The target was a nuclear transport factor 2 family protein from Polynucleobacter.

Target sequence: MPEIDLHLEGENLYRQFITEIVGQNWSAVEAMISPSFQSVHSDGARDHIAELALIKGVNLGIYTLHDFKVTKANNHLVVTSWISIEETINGERLSTKSSPRLSVWDKTPTGWQLIALANFNPV

Starting antibody Fv, numbered sequentially along each chain: VH: EVQLVQSGAEVKKPGASVKVSCKASGYTFTDYYMHWVRQAPGQGLEWIGYIDPEDGYTTYARKFQGRVTMTADTSTSTVYMELSSLRSEDTAVYYCARVSDDEPSGFAYWGQGTLVTVSS VL: DVQVTQSPSSLSASVGDRVTITCRSSQSVPYRPGNNMASWYLHKPGKAPQLLIYETSNRASGVPDRFSGSGSGTDFTLTISSLQPEDFATYYCQQLVSLEITFGQGTKVEIK

Predicted structure:
């Protein structure tokens, strides 16, 4: 797959994943996550069941996804990006926090599935 | 040899739709995205979006979302781009284009172009 | 929206001149290890665009070595080291940012 198409595909996968989470489309989110999935956060690792439970509690507010990089290894896409989230207290905007993200996607006969995720703390 | 052959020129009235075809040959059709780019008279090139022929997944430029639909027919190795609610500013030459593995950040292959004229 | 601006919009030059065209994006161009995803095209009336430069600095197949590209981040340059009569055309840069492929507005190069 040519480099432009690869970048478009990887960026679309992660953006769609976040869009479905924000829209609370849980059946779509669950369908995107592989049964073999693992994640890591600062507080430890999760399988697909534990990650989905965490995701259902997410409230992002105002956010921006940016600085995407995409590489391919065999049938996998490795997608890195940043998410910036506006913090508010008492209705007033205080700061923007930015966090790096890594996701790995596996091409299956039925489409792409998320097999790994790393959510780093804000810097 | 990669070839992209497009349907012929179209004349349409405002409010109508147009469907332009692009027939691919010389490669495995489902292995590559097909992009569409247009050029209005006296204007630059403008990217419209792409379709993945393997599963029909599409992405459209923000300007065209809601008005463009792309489809693929794997049995004929043909991609279609349909633009609805036509306006005079949609008058342009429409190209299908594909990226090469050897030149992976640019469109190495282009159709011959299809002139779409929107006039009353 | 991502804006991609070329400079100059047009120029006139003589055969043998060195021509430089610049392309600036309002946002940083994504990269893979090794190079940025920016490209340059030549376009003549009645013909499809022709890819000249891919991944910022690589010449496409069959492109003469008088064409070269450079740049990074938001700023990219196409150079024609010695302009030839067949180089009369409009030149476009192309960048991928935030899921959109954006072309510059074009630079028309006229031979005196």
């Amino acid at each position: 797959m040519p480099e432009i198409d690869l970048h478009l595909e990887g960026e679309n996968l992660y953006r769609q994943f976040i869009t479905e989470i924000v829209g609370q489309n849980w059946s779509a989110v669950e369908a995107m996550i592989s049964p073999s999935f693992q994640s890591v956060h600062s507080d430890g690792a999760r399988d697909h069941i534990a990650e989905l439970a965490l995701i259902k509690g997410v409230n992002l507010g105002i956010y921006t996804l940016h600085d995407f990089k995409v590489t391919k290894a065999n049938n996998h896409l490795v997608v890195t990006s940043w998410i910036s989230i506006e913090e508010t207290i008492n209705g007033e905007r205080l700061s923007t926090k930015s966090s790096p993200r890594l996701s790995v996607w596996d091409k299956t006969p039925t489409g792409w599935q998320l097999i790994a995720l790393a959510n780093f703390n804000p810097v | 040899e990669v070839q992209l052959v497009q349907s012929g020129a179209e004349v349409k009235k405002p409010g109508a739709s147009v469907k332009v075809s692009c027939k691919a040959s010389g490669y495995t059709f489902t292995d590559y995205y097909m992009h569409w780019v247009r050029q209005a008279p006296g204007q630059g090139l403008e990217w419209i979006g792409y379709i993945d022929p393997e599963d029909g997944y599409t992405t459209y430029a923000r300007k065209f979302q809601g008005r463009v639909t792309m489809t693929a027919d794997t049995s004929t190795s043909t991609v279609y781009m349909e633009l609805s609610s036509l306006r005079s500013e949609d008058t342009a030459v429409y190209y299908c284009a594909r990226v090469s593995d050897d030149e992976p950040s640019g469109f190495a292959y282009w159709g011959q172009g299809t002139l779409v004229t929107v006039s009353s | 929206d991502v804006q991609v601006t070329q400079s100059p919009s047009s120029l006139s030059a003589s055969v043998g001149d060195r021509v430089t065209i610049t392309c600036r994006s309002s946002q940083s161009v994504p990269y893979r290890p090794g190079n940025n995803m920016a490209s340059w095209y030549l376009h003549k009336p009645g013909k499809a665009p022709q890819l000249l430069i891919y991944e910022t600095s690589n010449r496409a197949s069959g492109v003469p070595d008088r064409f070269s590209g450079s740049g990074s981040g938001t700023d990219f340059t196409l150079t024609i080291s010695s302009l030839q009569p067949e180089d009369f055309a409009t030149y476009y840069c192309q960048q991928l940012v935030s899921l959109e492929i954006t072309f510059g507005q074009g630079t028309k190069v006229e031979i005196k």

Every structure and binding effect described here was computed rather than measured.

## Round 1

Following light R32G and light L99G, the target was predicted to be bound far better than by the starting design. Light R32 had formed a salt bridge with target E3 and touched T71, whereas glycine made no lasting contact. Light L99 had rested against target L8, E11, N12 and R15. Glycine gave up that packing, but kept the backbone hydrogen bond to E11 and added one to N12.

Heavy Y50, Y57 and T59 let go of target N12, while heavy D52 gained a salt bridge to target K107 and light I101 reached target L8. Removing bulk may have let the loops settle better, though neither replacement was tested alone. This variant became the current lead.

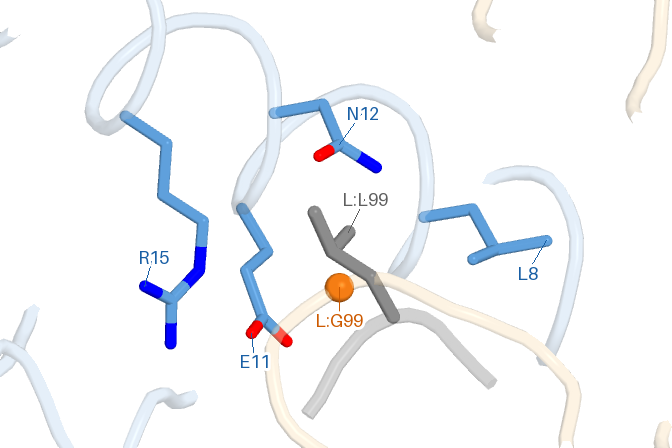
Light L99G beside target L8, E11, N12 and R15, with the old side chain gray, the new one orange and target residues blue. The close-ups each come from a single predicted structure, whose polar contacts are dashed; only those that persist from model to model count as bonds in the text.

## Round 2

Heavy V99F with light G32Y, set against the current lead, was predicted to bind about equally well. Phenylalanine covered target P2 and I4 as valine had, and light position 32 still found no stable partner. Heavy P104 lost its contacts with target P2 and I4, and light I101 also left I4. A larger hydrophobic group seemed tolerable at heavy position 99, but neither replacement was kept.

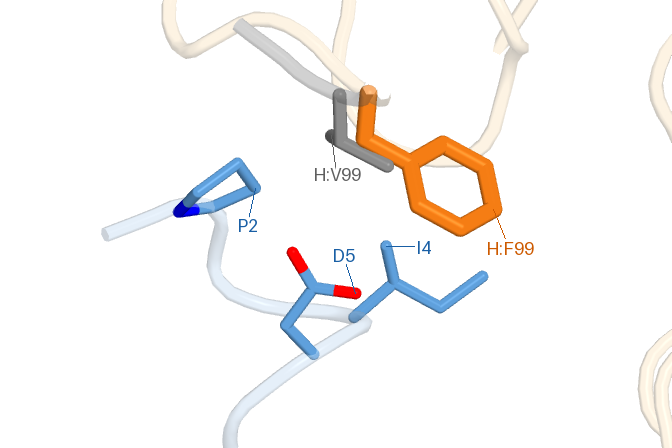
Heavy V99F with target P2, I4 and D5.

## Round 3

The heavy Y33P, light Y31L variant was assessed next, and its predicted binding was far weaker than the current lead's. Heavy Y33 had lain against target M1, D5 and E9, hydrogen bonding to E9. The antibody now docked differently, with the proline at target E86 and T96. Light position 31, which had grazed the strands around target H66, moved to N12 and L13. Proline may have distorted its loop as well as removing a hydrogen bond, but its share of the loss was not isolated.

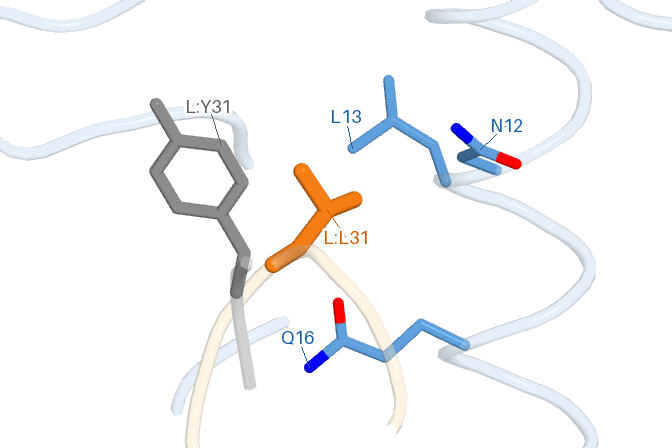
Light Y31L near target N12, L13 and Q16, with the old binder laid onto the new pose.

## Round 4

After light L96N, the target was expected to be held far less well than by the current lead. Leucine had packed against target H7 and L8. Asparagine instead met target Y63 in another pose, hydrogen bonding to its backbone. A polar amide was probably a poor substitute for leucine's nonpolar surface against the helix.

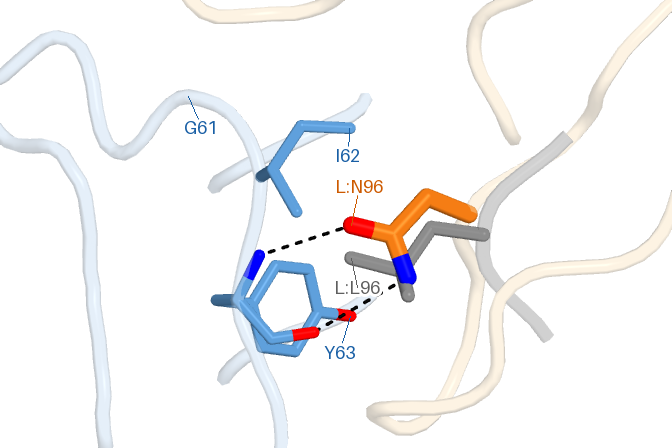
Light L96N near target G61, I62 and Y63, with the old binder laid onto the new pose.

## Round 5

For light M37Y versus the current lead, the prediction was better binding. Methionine had touched only target E3, while tyrosine spanned E3, I4 and H7. Light P30 also gained contact with target H7, light P33 with E3, and heavy S105 with I4. The broad ring appeared to suit this face of the helix, where it could cover neighboring turns. Light Y37 was carried forward.

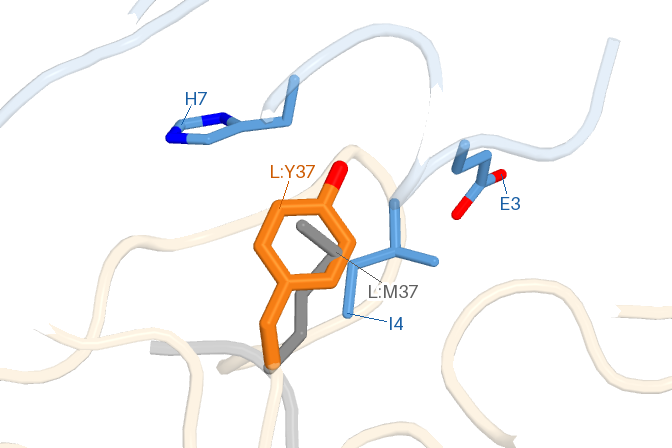
Light M37Y with target E3, I4 and H7.

## Round 6

This variant combined heavy V99D, light L96V and light S98D, and its computed binding was far weaker than the current lead's. Heavy V99 had covered target P2 and I4, light L96 had covered I4, H7 and L8, and light S98 had brushed E11 and R15. In the altered pose, neither aspartate had a steady partner and the new valine lay against target T110. Placing charge against a hydrophobic patch was one plausible cause.

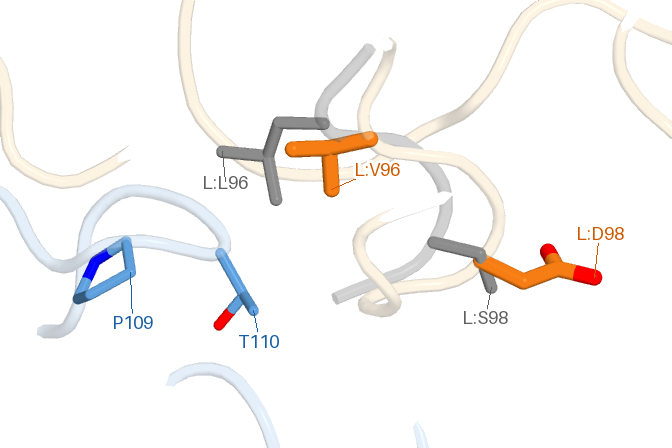
Light L96V and S98D with target P109 and T110, the old binder laid onto the new pose.

## Round 7

With heavy S105H and light P33N, the target was predicted to be bound far worse than by the current lead. Histidine retained serine's contact with target I4, but asparagine lost proline's contact with E3. Heavy P104 also lost its packing against target P2 and E3 and its backbone hydrogen bond with I4. Either the added bulk or a looser light-chain loop could have disturbed the fit.

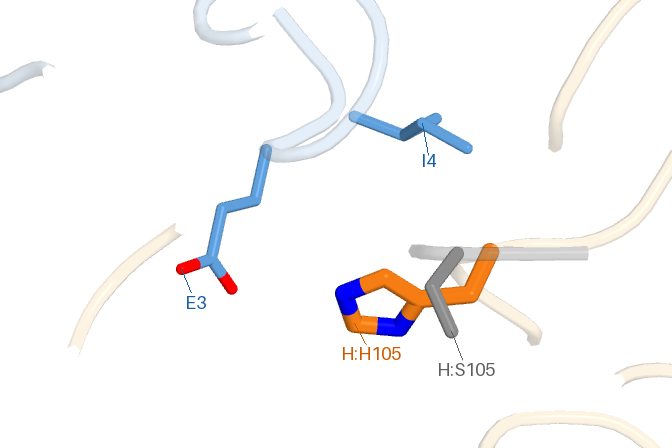
Heavy S105H with target E3 and I4.

## Round 8

Heavy D31P, heavy S100D and light Y37K, compared with the current lead, gave worse predicted binding. The heavy positions only skimmed target M1 and P2, before and after. The clearer change was at light position 37, where lysine kept none of tyrosine's packing against target E3, I4 and H7. Despite its positive charge, it formed no lasting salt bridge with E3. Losing the ring probably contributed.

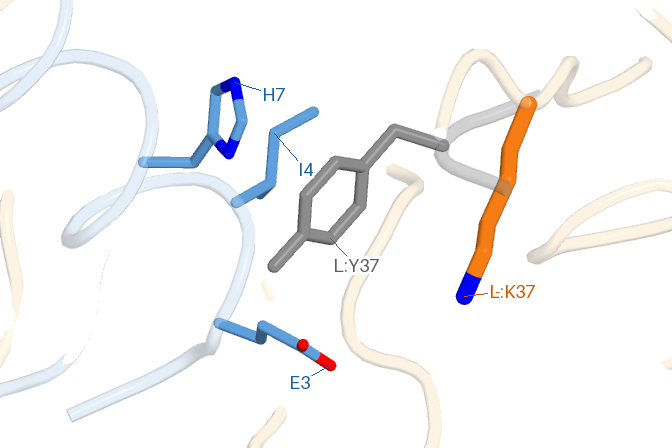
Light Y37K with target E3, I4 and H7.

## Round 9

Here the variant carried light E55K and light I101V, and its modelled binding was far weaker than the current lead's. Light E55 had sat near the like-charged target E3, but lysine did not pair with it. The antibody shifted, leaving the lysine hydrogen bonded to target N59 and the L60 backbone, while light position 101 exchanged target L8 for I62. The contacts did not reveal which replacement drove the move.

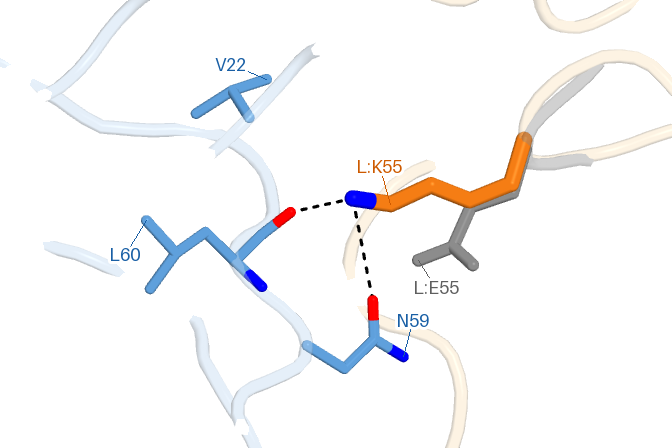
Light E55K near target V22, N59 and L60, with the old binder laid onto the new pose.

## Round 10

Following heavy Y33S and light L96T, the target was expected to be bound far worse than by the current lead. No reliable pose emerged. Tyrosine had covered target M1, D5 and E9, and leucine I4, H7 and L8, so the short polar substitutes may have left too much of the helix uncovered.

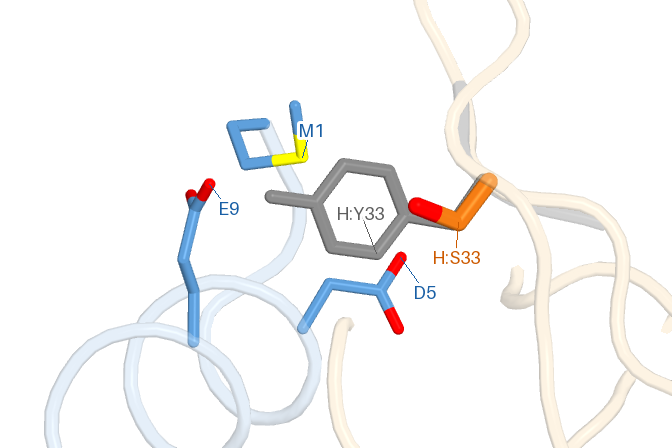
Heavy Y33S with target M1, D5 and E9, the variant laid onto the earlier pose.

## Round 11

Heavy Y33K, heavy Y50P and light I101L, set against the current lead, were predicted to bind better. Lysine preserved tyrosine's packing against target M1, D5 and E9 and exchanged the hydrogen bond to E9 for a salt bridge. Its long, positively tipped chain plausibly suited this acidic stretch. Proline kept the contact with target L8, while light position 101 moved from L8 to I4.

Heavy Y57 reached target E9, and light P30 and Y31 reached target H66 and W82, although heavy P104 and S105 lost packing. All three replacements entered the current lead, their separate contributions unknown.

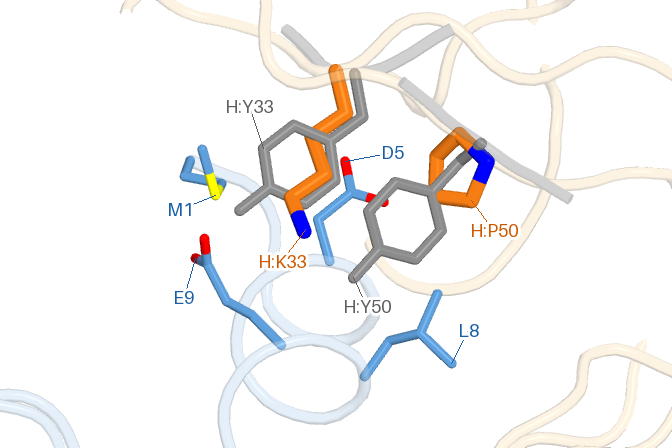
Heavy Y33K and Y50P with target M1, D5, L8 and E9.

## Round 12

The variant examined next had heavy Y32W and heavy D55N, and its predicted binding was far weaker than the current lead's. Tyrosine had rested on target P2, and aspartate had formed a salt bridge with K107. Tryptophan added bulk and asparagine removed the charge. Either could have mattered, but the complex was too uncertain to show new contacts.

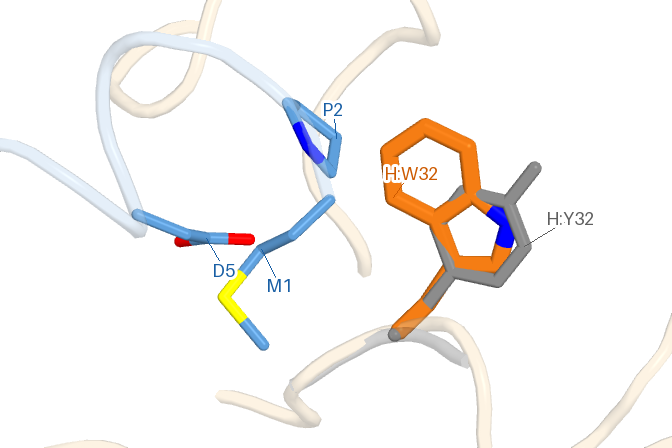
Heavy Y32W with target M1, P2 and D5, the variant laid onto the earlier pose.

## Round 13

After light L96N in this newer background, the target was predicted to be held far less well than by the current lead. Leucine's packing against target I4 and H7 disappeared, and asparagine merely grazed Y63 in a different pose. As in round 4, this single replacement pointed to leucine as a hydrophobic anchor.

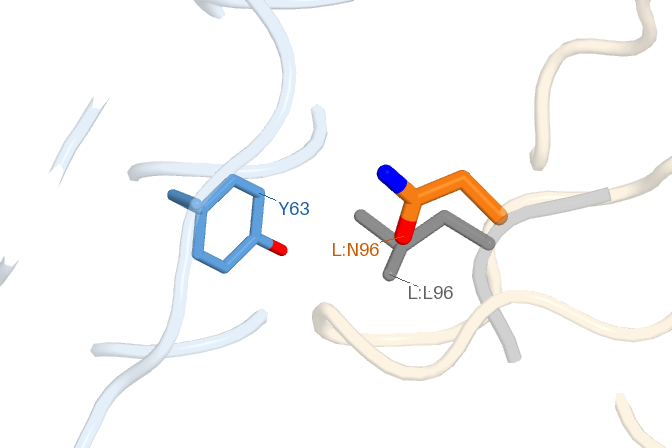
Light L96N near target Y63, with the old binder laid onto the new pose.

## Round 14

For heavy V99D, light Y37E and light L96T versus the current lead, computed binding was far worse. The original residues had all touched target I4, and the tyrosine had also hydrogen bonded to E3. The variant could not be placed with confidence. It likely suffered from losing nonpolar cover around I4 and bringing negative charge toward E3.

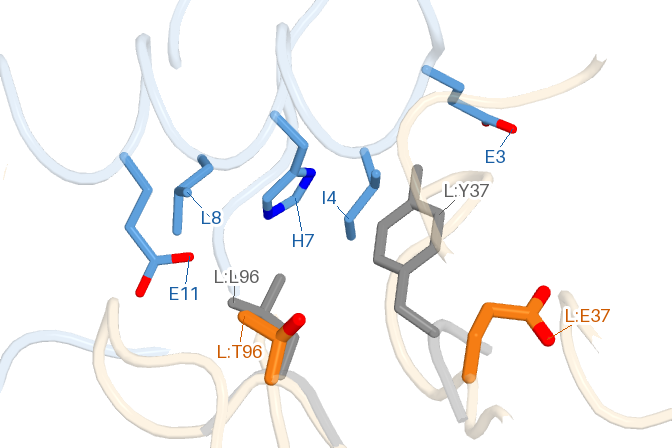
Light Y37E and L96T with target E3, I4, H7, L8 and E11, the variant laid onto the earlier pose.

## Round 15

This round assessed heavy D52F with heavy D55E, and predicted binding was far weaker than the current lead's. Heavy D52 had sat close to the acidic target E9, while heavy D55 had paired with K107. In a new pose, phenylalanine lay against target T96 and K97, and glutamate hydrogen bonded to target S98. Any relief of repulsion apparently failed to offset the changes in shape.

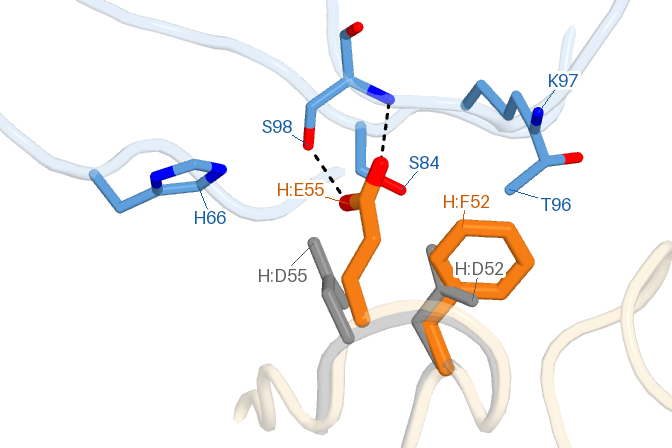
Heavy D52F and D55E with target H66, S84, T96, K97 and S98, the old binder laid onto the new pose.

## Round 16

Following heavy Y57K and light G99H, the target was expected to be bound far worse than by the current lead. Tyrosine had covered target E9 and L13, and glycine's backbone had hydrogen bonded to E11 and N12. Restoring bulk at light position 99 may have obstructed that close approach, consistent with round 1, but there was no dependable pose to confirm it.

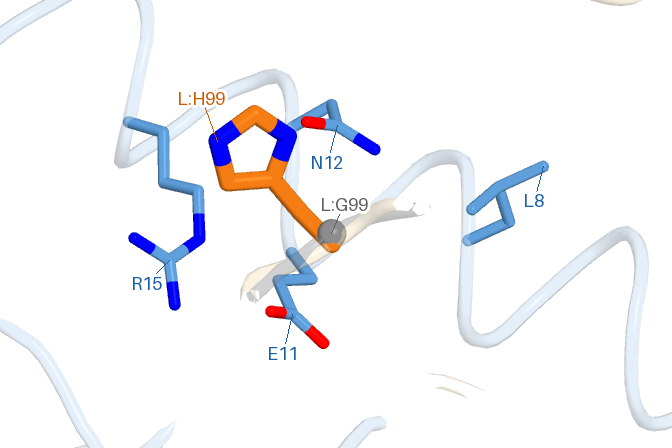
Light G99H with target L8, E11, N12 and R15, the variant laid onto the earlier pose.

## Round 17

Heavy V99R, compared with the current lead, gave far worse predicted binding. Arginine kept valine's contact with target I4 and gained a salt bridge to D5, but left P2. Heavy P104 lost its backbone hydrogen bond with target I4, and heavy K33 its packing against E9. The new charge pair seemingly could not repay the disturbed fit.

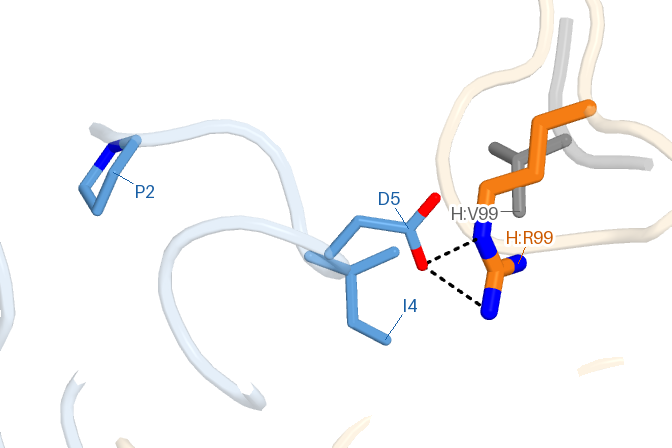
Heavy V99R with target P2, I4 and D5.

## The final design

The best design was the round 11 variant, predicted to bind far better than the start, with a confidently modelled interface. It carried heavy Y33K and Y50P, and light R32G, M37Y, L99G and I101L.

Final sequence: VH: EVQLVQSGAEVKKPGASVKVSCKASGYTFTDYKMHWVRQAPGQGLEWIGPIDPEDGYTTYARKFQGRVTMTADTSTSTVYMELSSLRSEDTAVYYCARVSDDEPSGFAYWGQGTLVTVSS VL: DVQVTQSPSSLSASVGDRVTITCRSSQSVPYGPGNNYASWYLHKPGKAPQLLIYETSNRASGVPDRFSGSGSGTDFTLTISSLQPEDFATYYCQQLVSGELTFGQGTKVEIK

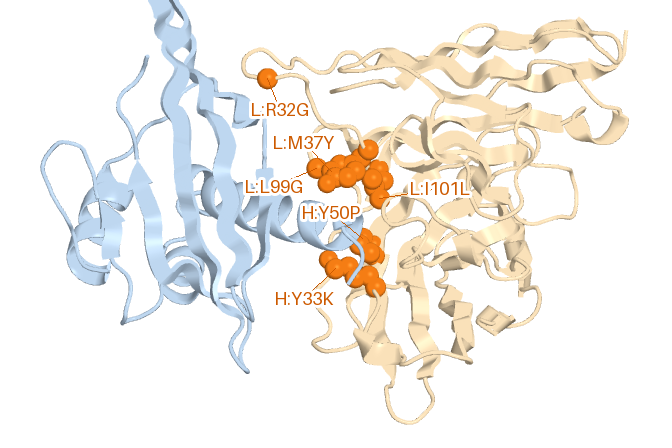
The whole final complex, with the target pale blue, the binder pale orange and side chains that differ from the start as orange spheres.

The predictions favored nonpolar cover for the target's N-terminal P2, I4, H7 and L8. Single replacements best supported leucine at light 96, tyrosine at light 37 and a hydrophobic residue at heavy 99, with heavy P104 adding a backbone hydrogen bond to target I4. Combined replacements suggested, less firmly, a long side chain able to bond with target E9 at heavy 33, aspartate at heavy 55 facing target K107, and glycine at light 99 beside target E11 and N12. The predictions disfavored polar or charged substitutes around target I4, even one that made a salt bridge, and neither variant that removed an apparent charge clash at light 55 or heavy 52 kept its pose.